Minibinder variants against Arabidopsis makorin

The target is the E3 ubiquitin-protein ligase makorin (MKRN) from Arabidopsis thaliana. The site consists of loops and short helical stretches in a cysteine-rich region.

Target sequence: MSDRILCKFFVHGSCLKGENCEFSHDSKDPPNNVCTFYQKRICLYGSRCRYDHVRAASNLPLSSDSESLDRSISTTPSRHLQQQGDNNDGDKSSNVYCIHPREYPICSFAAAGDCPRGNQCPHMHGDLCNTCGKKCLHPFRPEEREEHTKECEKKQKHIEALKQSQDIECSVCLDRILSKATPGERKFGLLTECDHPFCIQCIRNWRSSAPVSGMDVNSTLRACPICRKLSYFVVPSVVWYSSPEEKKEIIDIYKAKLRSIDCKHFNFGNGNCPFGASCFYKHAYSDGHLEEVVLRHLGSQEGETVITDSIRLSEFLGGLQIF

Starting minibinder, 95 residues: SKVTIVVTVEGDPEELKRIAFSLRSIARALGLKVEVRIETDGKTITVRVEGSPEEVGYFLMILMILAKKRGAKVTVEIDGEKISLDEWWKRAQEG

The predicted pose of the binder on its target:
Amino acid sequence: MSDRILCKFFVHGSCLKGENCEFSHDSKDPPNNVCTFYQKRICLYGSRCRYDHVRAASNLPLSSDSESLDRSISTTPSRHLQQQGDNNDGDKSSNVYCIHPREYPICSFAAAGDCPRGNQCPHMHGDLCNTCGKKCLHPFRPEEREEHTKECEKKQKHIEALKQSQDIECSVCLDRILSKATPGERKFGLLTECDHPFCIQCIRNWRSSAPVSGMDVNSTLRACPICRKLSYFVVPSVVWYSSPEEKKEIIDIYKAKLRSIDCKHFNFGNGNCPFGASCFYKHAYSDGHLEEVVLRHLGSQEGETVITDSIRLSEFLGGLQIF
Amino acid sequence: SKVTIVVTVEGDPEELKRIAFSLRSIARALGLKVEVRIETDGKTITVRVEGSPEEVGYFLMILMILAKKRGAKVTVEIDGEKISLDEWWKRAQEG
């Protein structure tokens, strides 16, 4: 007994594979080798289709727009054997299953943006992607269409974010951040708690400055130079955001990157991280379980994370690389 | 209690315009009373700032970073005494 799908060619008395057939030669097995695209009047393979083109008596063809396929199919169901590239397939000489529309490739030139044969191309051209302008959407692979659309829109969103970032000036030096000479200089330094833009160099210089005598390190150097809101990390980014959601995405991507790195200050539970729950690095004990932070503060009604310890700037900078 | 300082910034006219705009923005964000005047030669700006000693110190730290970046020479007057920004910075770091 083979599997559970009845062999199309065995049923018509034309299977040449005999006992070596990968389909069932048991007539009790279901003939669910039916082309669902034909049932919906959208099969483009006609008699070349690998699946059976069977009309369900109780499921009359809807007003679907596959009429050309119906005319094809009714004309010559059994004589359309089409070679696929490498010709080593033993089915070529005797039996060919219908090639499902999903199995047809699209023209790679049209998918790349320009087919030199234009309308005379013998290959199927994909549907036009409105975002990139290329004929790269396979008509019968909705999962590939969805994946391309998602990825293409992501790339376009990034390009637009970069264009919008070109005019953003550092709040300290007023230079356009993306006009700087080197790629390393063409970065923003985002602060999590405010929306003031800085070039990465200015905000790092601020944080590496020595405080004026008598000033608290946390309230001075970890604060935004402009609004004084505390932000413990500087998040580097090549683009600026236009919404709180985009800002969160940039921060979350950076957090995820750093969470794969063990926190030097936490030191597997043997040290104290001055950032506590606000730290972007991994706080894991030697056995691999993560630190669980209890955010309980007497008299506080804010549900926000609070700095657990204050430290001197020299201790902080001596042990930490700020990204 | 409040102190008043006068800051004189000398440098390239285009850099000074950027410095003046940044100083006004920063002073507003810090809640400081500030007056910025670009002198007629275009090579000097005069900034009068009033605030608590801590607020003024914070402002001067930002100014130090900005002046170094833009190649400007800064003179600070605190309660009648004139000192360079570099000298103020040294004193502030020594405690």

The site takes in target Ser171 to Asp175, Lys180, and much of the segment from Cys199 to Arg228. All structures and binding effects are model predictions, and experiments might show otherwise. Each variant is compared with the baseline, the best design up to that point. The first baseline is the starting design, which cannot be placed reliably on the target.

The variant p.Ile26Phe + p.Tyr58Trp scores about level with the baseline and is not kept. Binder Phe26, in helix 1, lies against target Pro225 and Ile226. Binder Trp58, in helix 2, meets target Trp206, Met215, Thr220, Ala223, Pro225 and Arg228, and hydrogen-bonds to the Pro225 backbone. These plausible contacts do not explain the lack of gain.

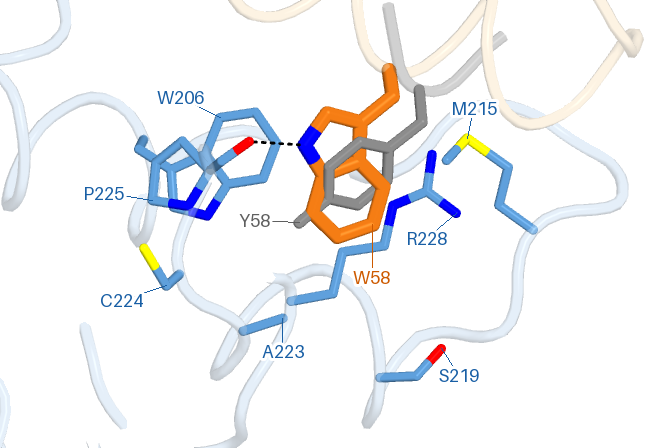
Binder p.Tyr58Trp, with the old side chain in gray, the new one in orange, and target residues including Trp206, Pro225 and Arg228 in blue. Throughout, dashed lines are the polar contacts of just the one model drawn; the text goes by what most predictions agree on, which may be fewer bonds.

Predicted binding is essentially unchanged by p.Phe21Val + p.Ile26Phe. Removing one aromatic ring from helix 1 and adding another leaves the binding mode unresolved, and the starting design remains the baseline.

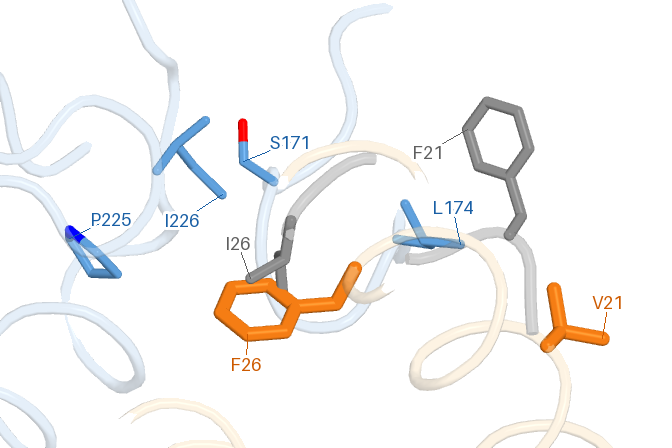
Binder p.Phe21Val + p.Ile26Phe with target Ser171, Leu174, Pro225 and Ile226.

The mutation p.Leu30Phe is predicted to impair binding and is dropped. It enlarges a helix 1 side chain, but neither design docks reliably, so contacts offer no explanation.

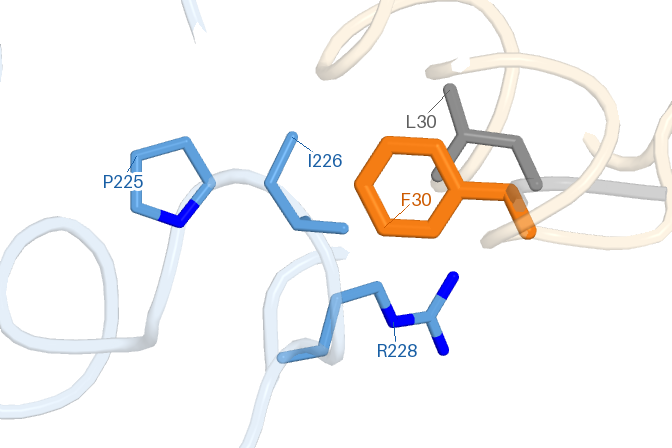
Binder p.Leu30Phe with target Pro225, Ile226 and Arg228.

The pair p.Ile26Leu + p.Gly57Ala scores above the starting design and becomes the baseline. The complex now has a defined arrangement: binder Leu26 grazes target Ser171, Val172 and Ile226, while Ala57, in helix 2, rests against target Val212 and Met215. Alanine adds a methyl group for this nonpolar patch, and both new residues favor helices more than those they replace. Either effect may contribute, and neither mutation can be credited alone.

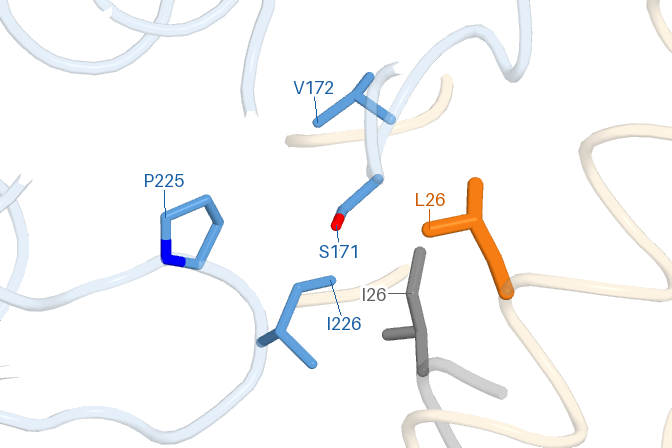
Binder p.Ile26Leu with target Ser171, Val172, Pro225 and Ile226.

With p.Leu26Ile + p.Met61Ile, the design scores far below the new baseline. Binder Leu26 touches the target only lightly, whereas Met61, in helix 2, lies against target Trp206, Pro211 and Val212. With isoleucine at both positions, no dependable complex emerges. Branching close to the backbone may disturb the helices or their fit, although the two effects cannot be separated.

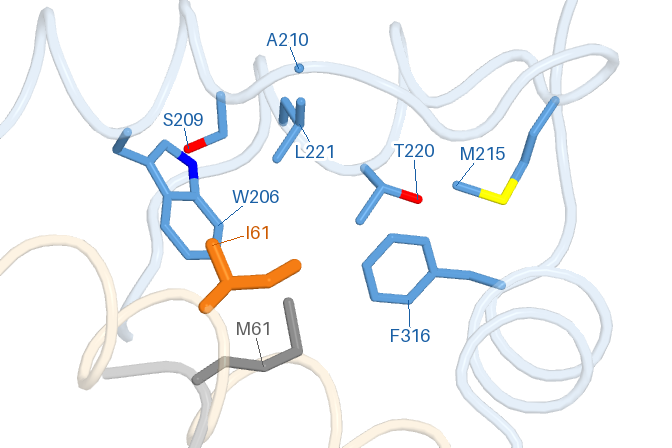
Binder p.Met61Ile with target residues including Trp206, Met215 and Thr220.

A large impairment of binding is predicted for p.Ser25Leu. Binder Ser25, in helix 1, just brushes target Leu174, and the leucine variant has no reliable placement. Although a nonpolar partner might seem to suit that target residue, there may be too little room for one this large.

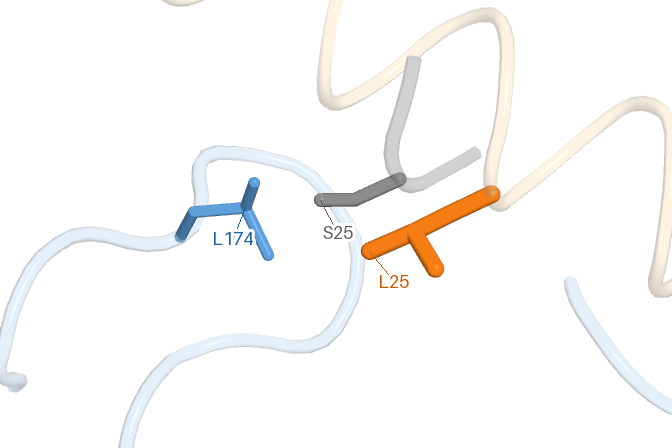
Binder p.Ser25Leu with target Leu174.

The variant p.Arg70Gln scores far below the baseline. Binder Arg70, in helix 2, forms a salt bridge with target Asp175, which neutral glutamine cannot reproduce. The binder's placement becomes uncertain, suggesting that this charge pair helps orient it.

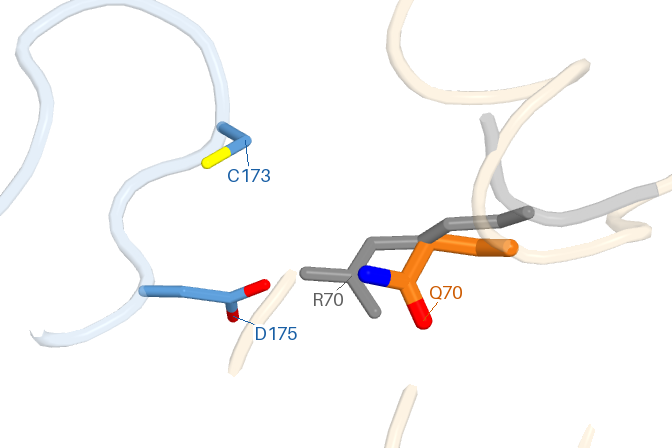
Binder p.Arg70Gln with target Cys173 and Asp175.

As a single mutation, p.Tyr58Trp is predicted to improve binding greatly and is carried forward. Binder Tyr58 contacts target Trp206, Met215, Thr220 and Arg228. Tryptophan gives up Met215, adds target Ala223 and Pro225, and hydrogen-bonds to the Pro225 backbone. The larger indole probably fills this pocket better while presenting its NH to a carbonyl. Elsewhere, binder Arg18 switches its salt bridge from target Asp175 to Glu169 and replaces binder Phe21 against target Leu174. Binder Leu30 trades contact with target Ile226 for a backbone hydrogen bond to target Arg228. The same tryptophan gives no gain alongside p.Ile26Phe in the starting design, so its benefit appears to depend on the surrounding sequence.

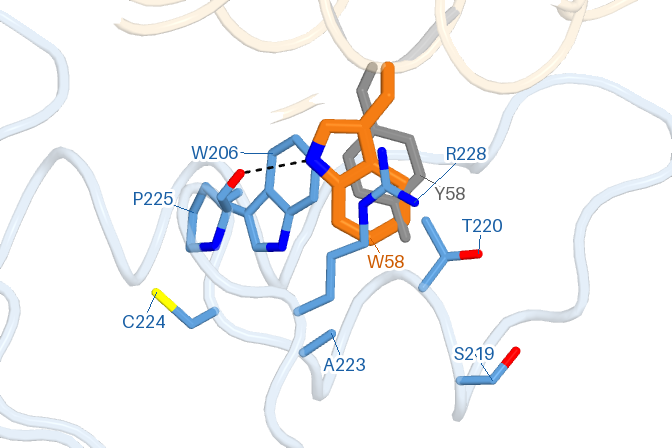
Binder p.Tyr58Trp with target residues including Trp206, Thr220, Ala223, Pro225 and Arg228.

The mutation p.Ile62Ala is predicted to impair binding severely. Binder Ile62, one helical turn from Trp58, also sits against target Trp206 and Pro225. Alanine leaves the complex poorly defined, probably because a methyl group cannot fill the space beside these rings.

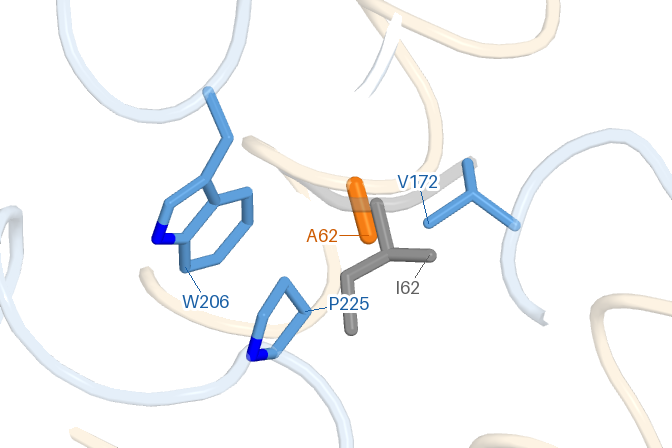
Binder p.Ile62Ala with target Val172, Trp206 and Pro225.

The variant p.Lys68Phe scores below the baseline. Neither side chain at this helix 2 position touches the target consistently, so the cause is unclear and may be indirect. Among other shifts, binder Glu55 gains a salt bridge with target Arg228, while binder Leu30 loses its hydrogen bond to that residue and binder Trp89 loses contact with target Ser209.

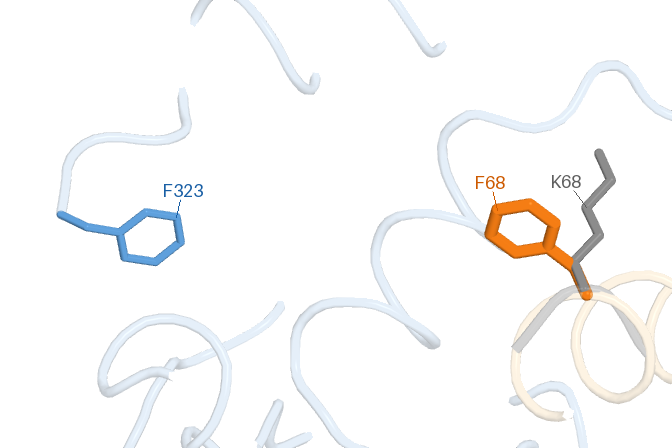
Binder p.Lys68Phe with target Phe323.

Binding is predicted to improve with p.Ile62Leu, which joins the baseline. Leucine keeps the contacts with target Trp206 and Pro225 and also reaches target Val172, suggesting that the same volume fits better when it branches farther from the backbone. In helix 1, binder Ser22 gains a hydrogen bond to the target Cys173 backbone, and binder Ser25 and Leu30 settle against target Leu174 and Ile226, respectively. Binder Arg18 loses its interactions with target Glu169 and Leu174.

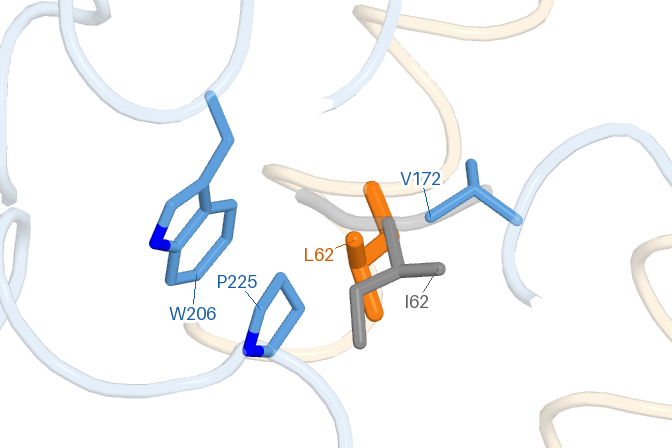
Binder p.Ile62Leu with target Val172, Trp206 and Pro225.

The mutation p.Phe21Trp scores about the same as the baseline and is not retained. Both rings lean on target Leu174, so the larger one appears to add little. Binder Trp89 gains contact with target Ser213, while binder Arg70 loses a hydrogen bond to the target Cys173 backbone.

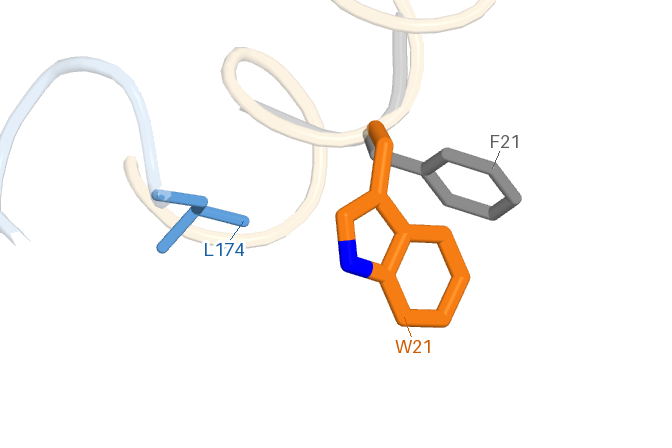
Binder p.Phe21Trp with target Leu174.

With p.Leu62Met, the design scores far below the baseline. Methionine touches target Val172, Trp206 and Pro225 just as leucine does, so these contacts do not explain the drop. Its flexible, unbranched chain may fit less snugly. Changes elsewhere are mixed: binder Ala29 reaches target Ile226, for example, while binder Ser25 and Met61 lose target Leu174 and Thr220, respectively.

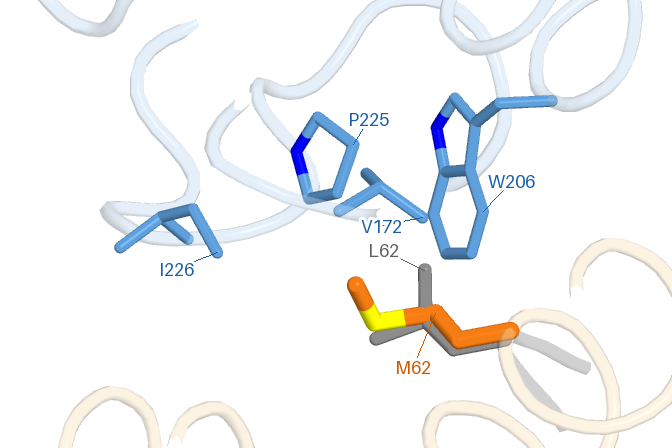
Binder p.Leu62Met with target Val172, Trp206, Pro225 and Ile226.

The mutation p.Ser22Val is predicted to impair binding. Valine replaces the serine's hydrogen bond to the target Cys173 backbone with nonpolar contacts to target Cys173 and Leu174. Among accompanying shifts, binder Arg18 regains target Leu174, while binder Trp58 and Leu62 lose target Ala223 and Pro225, respectively. A small hydroxyl side chain probably suits this stretch of backbone better.

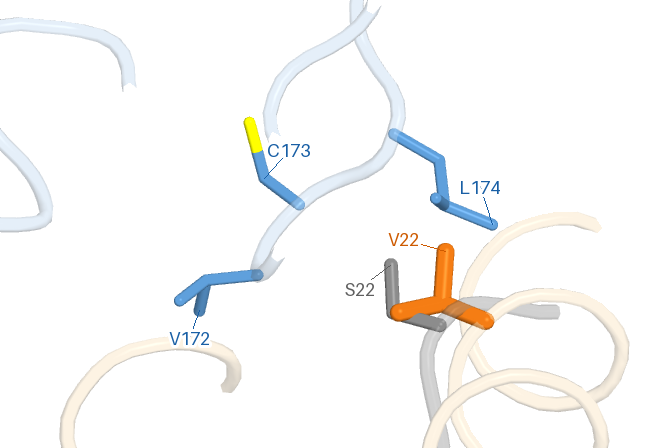
Binder p.Ser22Val with target Val172, Cys173 and Leu174.

The best design overall carries p.Ile26Leu + p.Gly57Ala + p.Tyr58Trp + p.Ile62Leu. It scores far above the starting design, and its interface is modelled with confidence.

Final sequence: SKVTIVVTVEGDPEELKRIAFSLRSLARALGLKVEVRIETDGKTITVRVEGSPEEVAWFLMLLMILAKKRGAKVTVEIDGEKISLDEWWKRAQEG

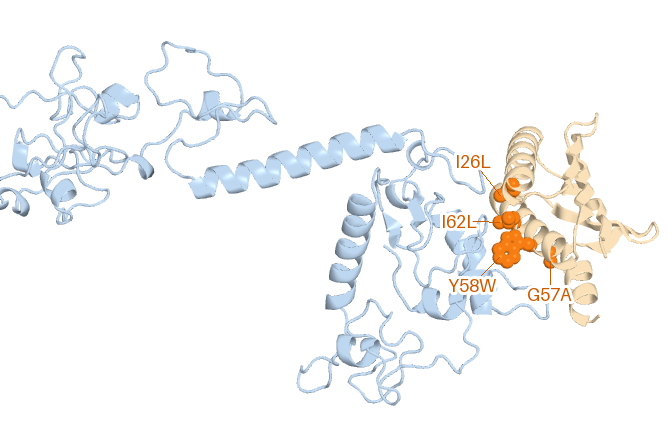
The whole final complex, with the target in pale blue, the binder in pale orange, and side chains that differ from the start as orange spheres.

The predictions favor a binder whose helix 2 presents a closely fitted hydrophobic face around target Trp206 and Pro225. This means tryptophan at binder position 58, providing both bulk and a hydrogen bond, and leucine at 62 in preference to isoleucine and especially to alanine or methionine. Binder Leu26, Ala57 and Met61 belong to the favored combination, although they are tested only in paired mutations. Along the target loop from Cys173 to Asp175, the predictions favor small serines at binder positions 22 and 25 and a positively charged arginine at 70, while position 21 accepts phenylalanine or tryptophan. They disfavor valine at 22, leucine at 25, glutamine at 70 and phenylalanine at 30 or 68, suggesting that added hydrophobic bulk helps only where the target's shape accommodates it.